Scientist: The target is a DUF3088 domain-containing protein from the Bacteroidota/Chlorobiota group.
Target sequence: MKKLFLLKADFQDASRADGKRYFCPDCVMIEGLLSYYPRLLNELEVKYVNFARPRPALVDLLGEENQSCPVLVLENGTFINDTNEIIRHLTENHKIGYSH
The binder is a nanobody, numbered straight along its chain.
Starting sequence: EVQLLESGGGLVQPGGSLRLSCAASGRTSSILLMGWFRQAPGKGREFVATINVRSGTTYYGDSVKGRFTISRDNSKNTAYLQMNSLRAEDTAVYYCAALSVGKGTRNIGGEMNYWGQGTQVTVSS

Predicted structure:
């Protein structure tokens, strides 16, 4: 089963020291697809990771240099770390609508 | 630069076994995955098996699960594919492949970026 890693929403960024809470816009886009096409939850293993690095689940799978989210890990162990390409993959392989 | 050297192909009867080897050389420290894909005449390339060289996690195509086993020798930068219970449908050119990843590399997805020359496996009576 493919693994989809998303950042947990509502995180703080210690490097900014501003007390503000943030979300990842690209992860929100992918969350929107999960909401529109809830069948994807039966076809993907969705995992949420904390903003702060290191992100152990990603380091273990993809190495220290590849910790960005969103990321889709495929069933052959390769991965897609570009949001638009993740969407295209889901359209082509998981029977969801096309990005307009 | 990663170079992949494959060996172990050949002709075998149905029900037989073969073992493929793939030795990586060059900039091997950035290799994340090693494995095999295969291509029969007139067909697209099919995923066979991969191993994550960091974690040891293995992945198998549905058509080979339970018959093929991928492994590695860390000291030799070499992956092995043990192919058992071979069938005529396994006849193909088998390509060793690797995914090498670097700092900040944008991976568009699903594709290995280094490929061996291919070795023929023929299963026939």
């Amino acid at each position: 089963m493919k693994k989809l890693f998303l950042l947990k929403a509502d995180f703080q960024d210690a490097s900014r020291a501003d007390g503000k809470r943030y979300f990842c816009p690209d992860c929100v886009m992918i969350e929107g697809l999960l909401s529109y096409y809830p069948r994807l939850l039966n076809e993907l293993e969705v995992k949420y990771v904390n903003f702060a690095r290191p992100r152990p689940a990603l380091v273990d799978l993809l190495g220290e240099e590849n910790q960005s989210c969103p990321v889709l890990v495929l069933e052959n162990g390769t991965f897609i770390n570009d949001t638009n390409e993740i969407i295209r993959h889901l359209t082509e392989n998981h029977k969801i609508g096309y990005s307009h | 630069e990663v170079q992949l050297l494959e060996s172990g192909g050949g002709l075998v009867q149905p029900g037989g076994s073969l073992r493929l080897s793939c030795a990586a050389s060059g900039r091997t420290s950035s290799i994340l995955l090693m494995g095999w894909f295969r291509q029969a005449p007139g067909k697209g390339r099919e995923f066979v098996a991969t191993i994550n060289v960091r974690s040891g996690t293995t992945y198998y195509g549905d058509s080979v699960k339970g018959r093929f086993t991928i492994s590695r020798d860390n000291s030799k930068n070499t992956a092995y594919l043990q192919m058992n219970s071979l069938r005529a449908e396994d006849t193909a050119v088998y390509y060793c492949a690797a995914l090498s990843v670097g700092k900040g590399t944008r991976n568009i997805g699903g594709e290995m970026n280094y490929w061996g020359q291919g070795t023929q496996v023929t299963v026939s009576s």
The structures and the effects on binding discussed here are all computed from modelled interfaces; none has been measured. The first step makes three replacements: L33H in CDR1, Y59N in CDR2 and K103R in CDR3. How does it fare?

Colleague: L33H + Y59N + K103R ranks far worse, so the starting design stays the working design. There, L33 packs against the target's G77 and T78, Y59 lies against the target's E75, N76 and G77, and K103 rests on the target's E65. The model can't place the variant reliably, so its new contacts can't be read. Histidine is more polar than leucine, which probably suits the spot at 33 less well, but the three replacements share the blame.

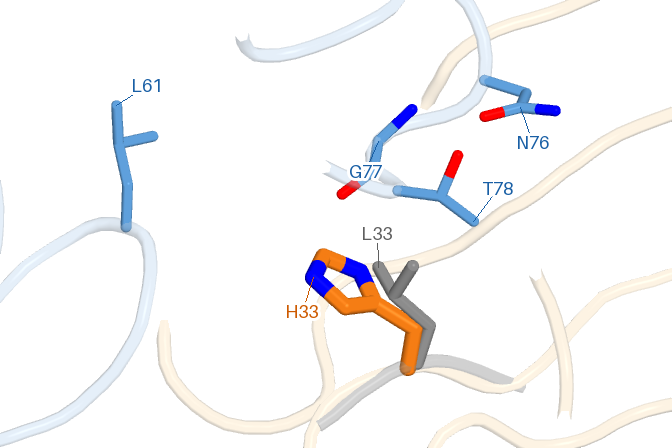
Close-up of L33H, with the variant laid onto the earlier design's pose: the old side chain is gray, the new one orange, and the target's L61, N76, G77 and T78 blue. Throughout, dashed lines are the polar contacts of just the one model drawn; the description keeps to bonds found in a majority of the models.

Scientist: Next come L33D, Y59I and G102N, the last in CDR3. What happens?

Colleague: L33D + Y59I + G102N also ranks far worse, and the working design is unchanged. L33 and Y59 have the contacts just described, while G102 only grazes the target's E65 and N66. Once more there is no dependable placement to compare. Aspartate brings a negative charge to a place where leucine was packing, a likely handicap, though this step can't separate it from the other two changes.

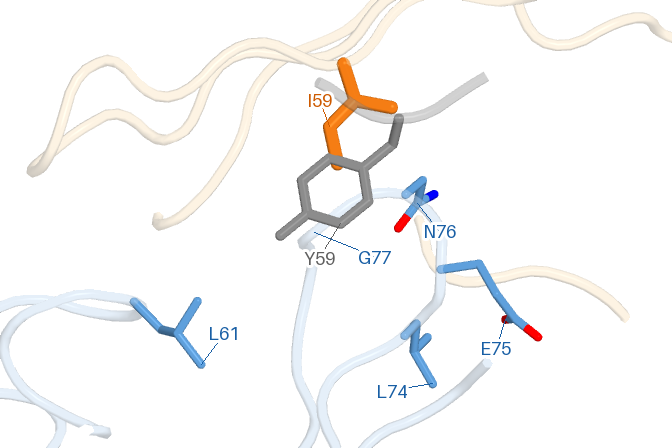
Close-up of Y59I, with the target's L61, L74, E75, N76 and G77.

Scientist: What about G102E alone?

Colleague: G102E ranks better, and it is carried forward. The contacts don't explain why. G102 had only a slight touch on the target's E65 and N66, and E102 makes no lasting contact at all. Elsewhere, M112 now packs on the target's T78, while T105 loses its backbone hydrogen bond to the target's N81. The gain belongs to this replacement, but its cause stays open.

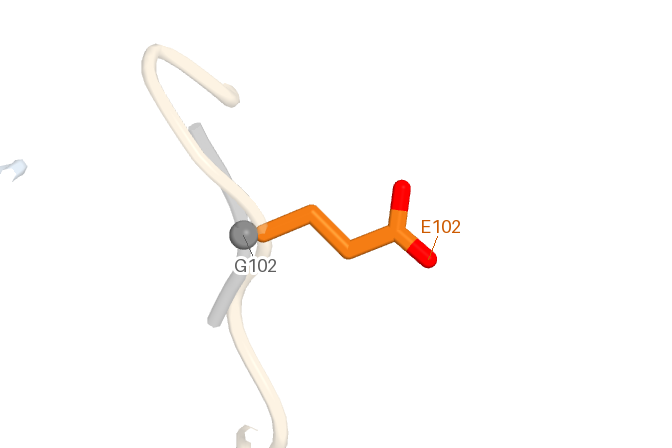
Close-up of G102E, where no target residue is close enough to be drawn.

Scientist: Starting from the design with E102, the next step combines L32I in CDR1, Y59G in CDR2 and N107Q in CDR3. Where does that land?

Colleague: L32I + Y59G + N107Q ranks far worse and is dropped. I32 keeps L32's packing on the target's L62 and F79. Q107 keeps N107's packing on F79 and its backbone bond to N81, but loses the side-chain hydrogen bond to F79's backbone. The clearest loss is at 59, where tyrosine packed on the target's N76 and G77 and glycine touches nothing. Glycine has no side chain to offer, which may well matter here, though the step doesn't isolate it.

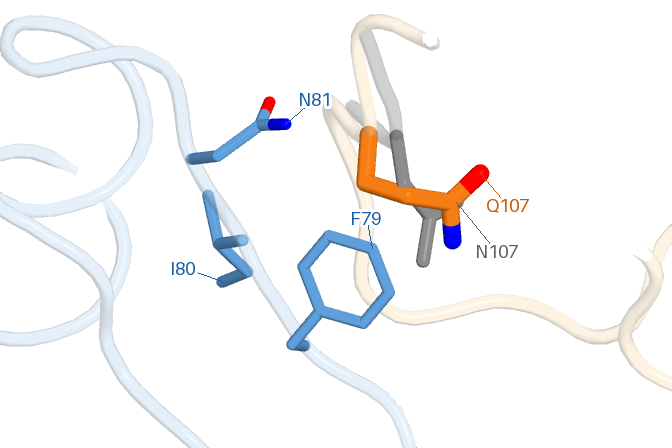
Close-up of N107Q, with the target's F79, I80 and N81.

Scientist: And L33Q, Y59Q and G110F together?

Colleague: L33Q + Y59Q + G110F ranks far worse, so the working design holds. It had L33 packed on the target's G77 and T78, Y59 on N76 and G77, and a hydrogen bond from G110's backbone to T78. The variant has no trustworthy placement. Phenylalanine is far bulkier than glycine, so crowding at 110 is one plausible cause among the three replacements.

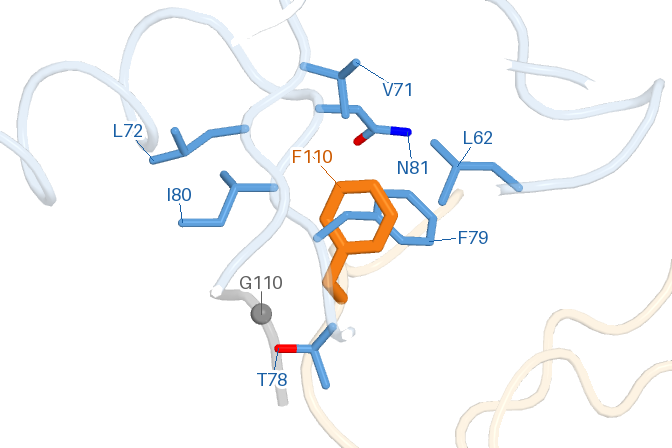
Close-up of G110F, with the variant laid onto the earlier design's pose and the target's L62, V71, L72, T78, F79, I80 and N81.

Scientist: The following step stays within CDR2: N52L, R54Y and S55V. Does the ranking move?

Colleague: N52L + R54Y + S55V ranks worse, though not drastically, and is not kept. N52's side chain had a hydrogen bond to the backbone of the target's L61; L52 only packs there. R54's side chain bonded to V59's backbone and packed on G63, whereas Y54 packs on L62 and G63. V55 gains packing on D60. I108 also picks up contacts with F79 and N81, but L32, V101 and R106 each lose one. Leucine's side chain can't hydrogen-bond, so the lost polar contact at 52 may be part of the cost.

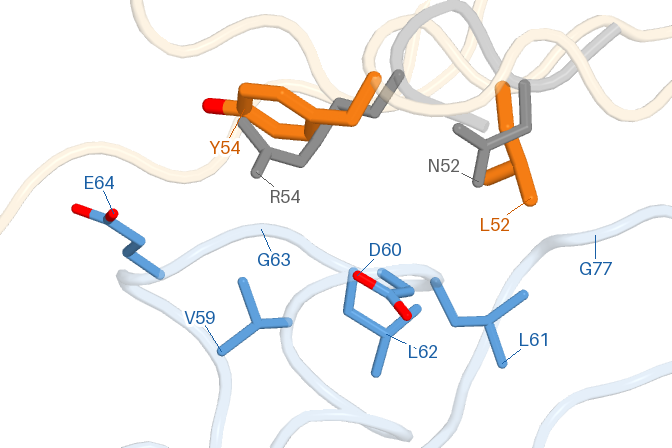
Close-up of N52L and R54Y, with the target's V59, D60, L61, L62, G63, E64 and G77.

Scientist: What do L33Y, V101W and K103N do in combination?

Colleague: L33Y + V101W + K103N ranks far worse, and the working design stays put. Y33 looks good on paper: it packs on the target's G77, T78 and F79, and its side chain bonds to G77's backbone. But the whole binder shifts on the target. W101 packs on E65 instead of F79, and N103 loses K103's contact with E65. Lysine's positive charge suits that glutamate better than neutral asparagine would, which may contribute, but the step can't say how much.

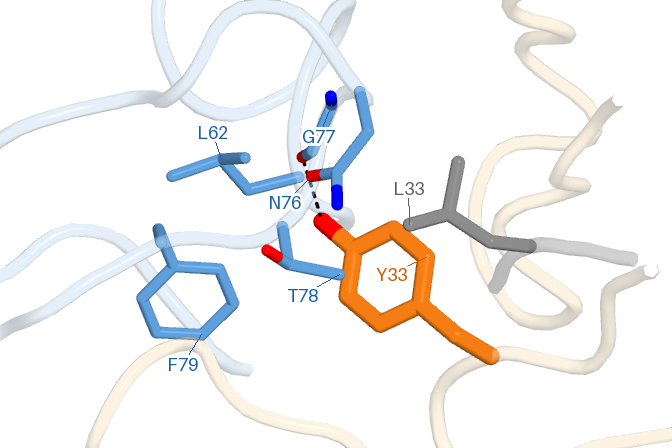
Close-up of L33Y, with the target's L62, N76, G77, T78 and F79.

Scientist: Now three CDR3 positions: V101K, G104V and N107T?

Colleague: V101K + G104V + N107T ranks worse, so none of them is adopted. V101 packed on the target's F79, but K101 just brushes N66. V104 does gain packing on F79, where G104 had no lasting contact. N107 packed on F79 and hydrogen-bonded to both F79 and N81; T107 has little more than a touch on N81. Threonine is smaller than asparagine and probably reaches less of the target, though the three changes came together.

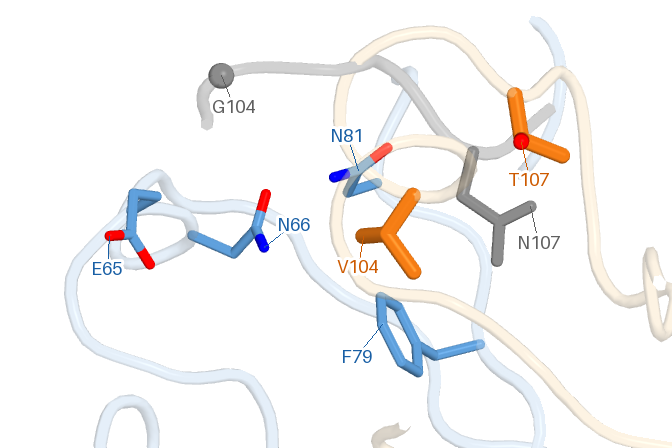
Close-up of G104V and N107T, with the target's E65, N66, F79 and N81.

Scientist: If N107L is tried alone, what then?

Colleague: N107L ranks about level with the working design, so it isn't carried forward. L107 gives up the side-chain bond to F79's backbone but still packs on F79, and its backbone still bonds to N81. T105 regains a backbone bond to N81, while L99 stops packing on T78. Leucine's hydrophobic packing seems able to stand in for the polar contact lost.

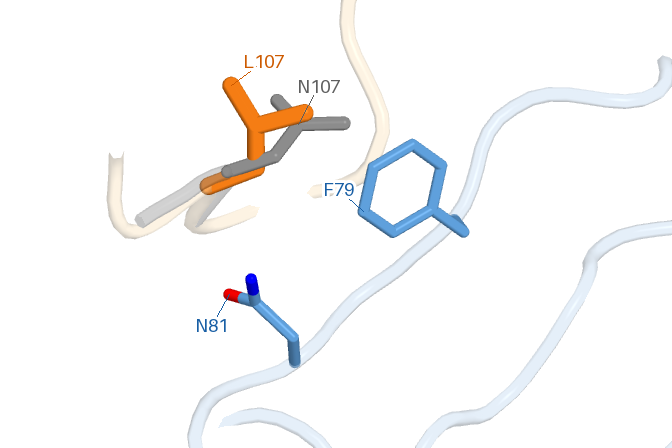
Close-up of N107L, with the target's F79 and N81.

Scientist: And L33Y by itself, without the two CDR3 changes that came with it before?

Colleague: L33Y alone ranks far worse, and the working design keeps L33. This time the fault lies with that one replacement. L33 packs on the target's G77 and T78, but no reliable placement emerges with Y33. Tyrosine is larger than leucine, and the space there is probably too tight for it.

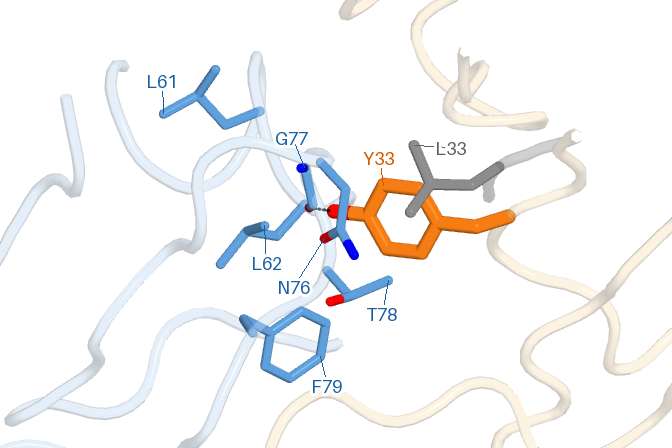
Close-up of L33Y, with the target's L61, L62, N76, G77, T78 and F79.

Scientist: Next, Y59H, G104I and G110A?

Colleague: Y59H + G104I + G110A ranks far worse and is rejected. Y59 had packed on the target's N76 and G77, and G110's backbone had bonded to T78; G104 had no lasting contact. The variant's placement is too uncertain to show what replaces them. No reason stands out, and the step can't tell which replacement does the harm.

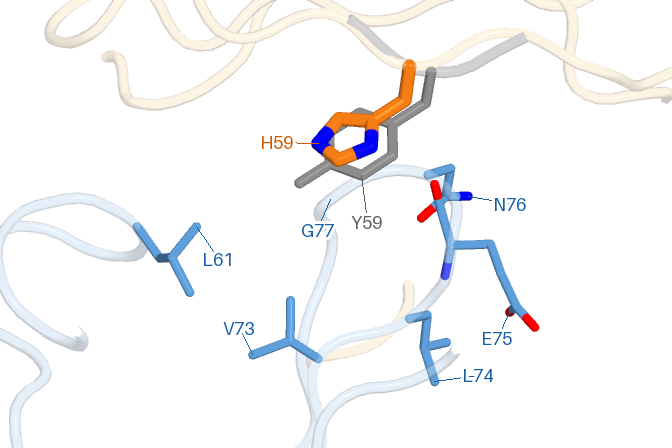
Close-up of Y59H, with the target's L61, V73, L74, E75, N76 and G77.

Scientist: N107L returns here, joined by V101A and E102S. What is the result?

Colleague: V101A + E102S + N107L ranks better, and all three enter the working design. A101 gives up V101's packing on the target's F79 and, like S102, only skims N66. L107 packs on both F79 and N81. In CDR2, S55 gains packing and a backbone bond at D60, and N52 adds packing on L61; L99 and M112 both lose T78. Since N107L alone made little difference, the gain probably depends on the other two or on the combination. The contacts don't settle which.

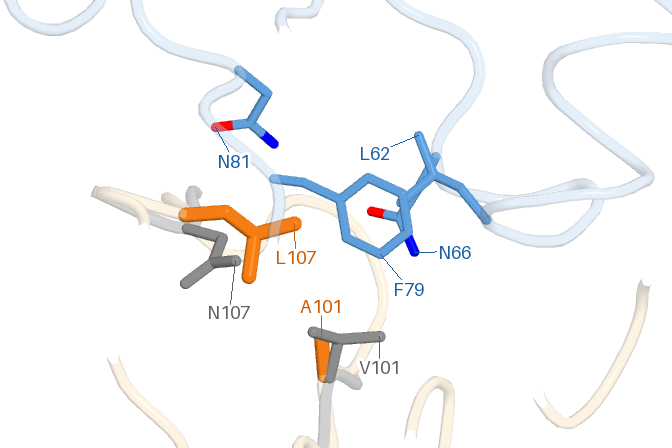
Close-up of V101A and N107L, with the target's L62, N66, F79 and N81.

Scientist: From that design, how do L99S, S102T and G110L do?

Colleague: L99S + S102T + G110L ranks far worse, so the working design is kept. L99 packed on the target's F79, and S99 has no lasting contact. L110 packs on N76 but loses G110's backbone bond to T78. G109 picks up a bond to T78 while losing one to F79. Serine is smaller and more polar than leucine, a likely weakness beside F79, but the loss is shared by the three.

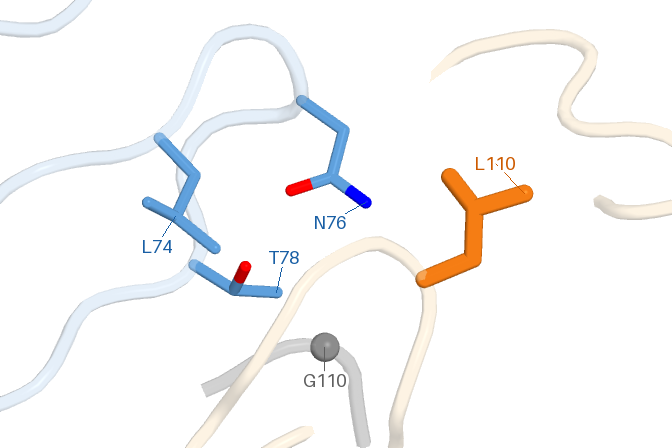
Close-up of G110L, with the target's L74, N76 and T78.

Scientist: What does I108P do on its own?

Colleague: I108P ranks worse and is left out. The contact at 108 itself survives, since both isoleucine and proline pack on the target's E85. The losses lie elsewhere: S55 lets go of D60, and L107 no longer packs on N81. Why a change at 108 would do that isn't clear from the contacts.

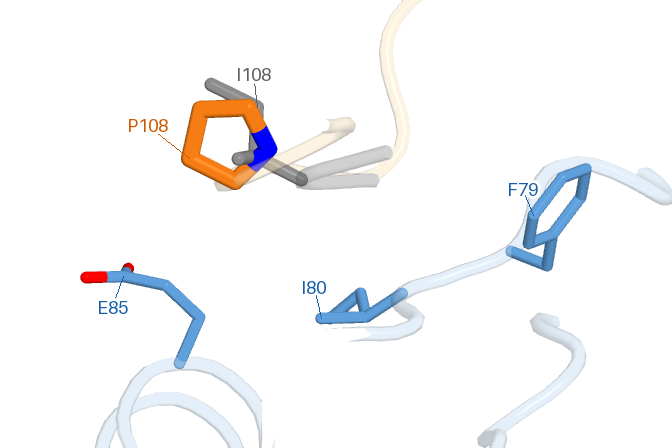
Close-up of I108P, with the target's F79, I80 and E85.

Scientist: The same I108P, now with I31L in CDR1 and N113D in CDR3?

Colleague: I31L + I108P + N113D ranks better, and all three are carried forward. Neither 31 nor 113 touches the target before or after, and P108 only grazes E85. The gains are at unchanged residues: R54 forms a salt bridge with the target's E65, A101's backbone bonds to N66, and G104's to N81. L32 loses F79, and R54 gives up its bond to V59. Opposite charges make the R54–E65 pairing a sensible contributor. I108P did poorly alone, so its partners matter, but which one helps is unknown.

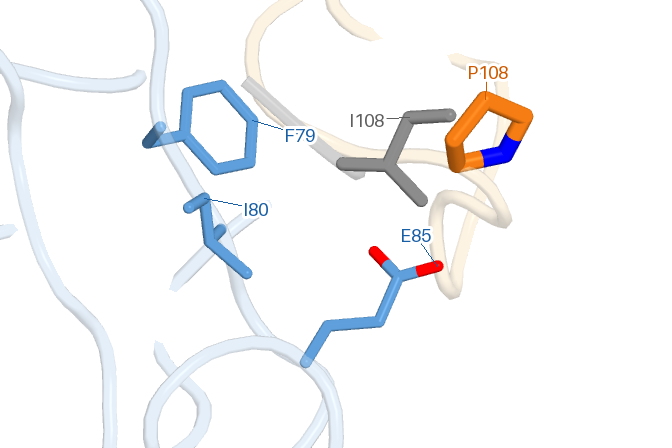
Close-up of I108P, with the target's F79, I80 and E85.

Scientist: And Y59F, T105L and G110I on top of that?

Colleague: Y59F + T105L + G110I ranks far worse, so the working design stands. F59 still packs on the target's N76 and G77 and adds E75, and L105 packs on D82, so neither shows an obvious fault. I110, however, loses G110's backbone bonds to T78 and F79, and G109 loses its own to E85. Isoleucine's bulk may disturb that stretch, though the step doesn't prove it.

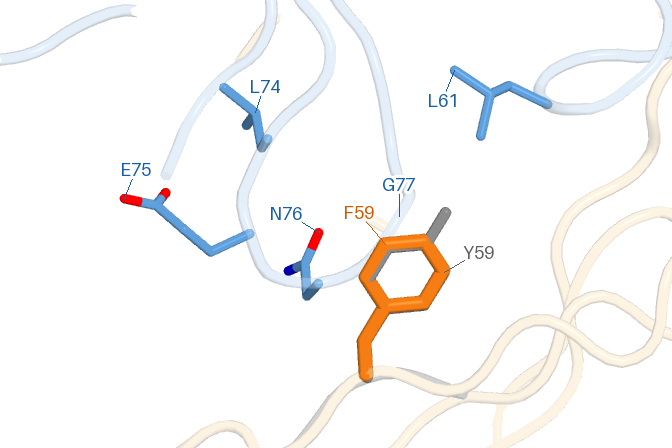
Close-up of Y59F, with the target's L61, L74, E75, N76 and G77.

Scientist: Which design is best overall, then?

Colleague: It is the working design that took in I31L + I108P + N113D. Relative to the start it carries I31L, V101A, G102S, N107L, I108P and N113D, and it is predicted to rank far better.
Final sequence: EVQLLESGGGLVQPGGSLRLSCAASGRTSSLLLMGWFRQAPGKGREFVATINVRSGTTYYGDSVKGRFTISRDNSKNTAYLQMNSLRAEDTAVYYCAALSASKGTRLPGGEMDYWGQGTQVTVSS

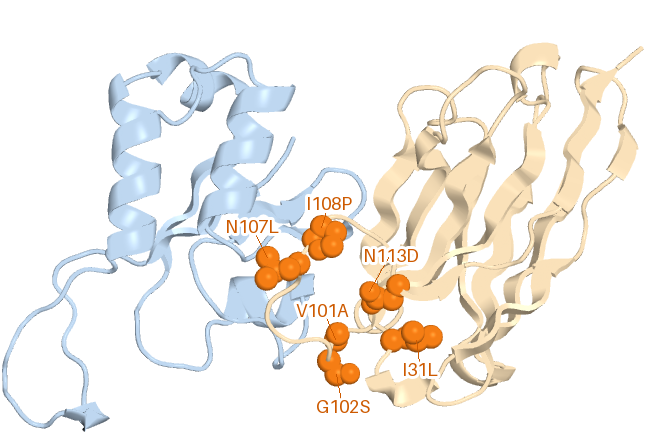
The whole final complex, with the target pale blue, the binder pale orange, and the side chains that differ from the start as orange spheres.

Scientist: So what does this target want from a binder?

Colleague: The predictions favor a compact hydrophobic side chain against the target's G77 and T78. L33 fills that role; tyrosine fails there alone, and histidine, aspartate and glutamine all sit in steps that rank far worse. Beside it, Y59 covers N76 and G77. Every replacement tried at 59 belongs to a losing group, so keeping tyrosine is prudent rather than proven.

Around the target's T78 and F79, G110 is best left as glycine, because its backbone bonds there and every larger residue tried comes with a far worse ranking, always in company. At 107, leucine is at least tolerated and belongs to the best design, while threonine appears in a losing group and loses most of the contact.

Polar and charged partners matter too. N52's side chain bonds to L61's backbone, T50's to N76's, and R54 can pair with the acidic E65. Replacing N52 and R54 together with hydrophobic or aromatic residues, alongside S55V, ranks worse.

Positions 101 and 102 are less clear. Small residues there belong to the best design, and lysine or tryptophan at 101 only to losing groups, yet G102E helped without touching the target. Proline at 108 depends on its company. The main things to avoid are bulk at 33 or 110 and trusting a new contact by itself, since several losing designs gained some.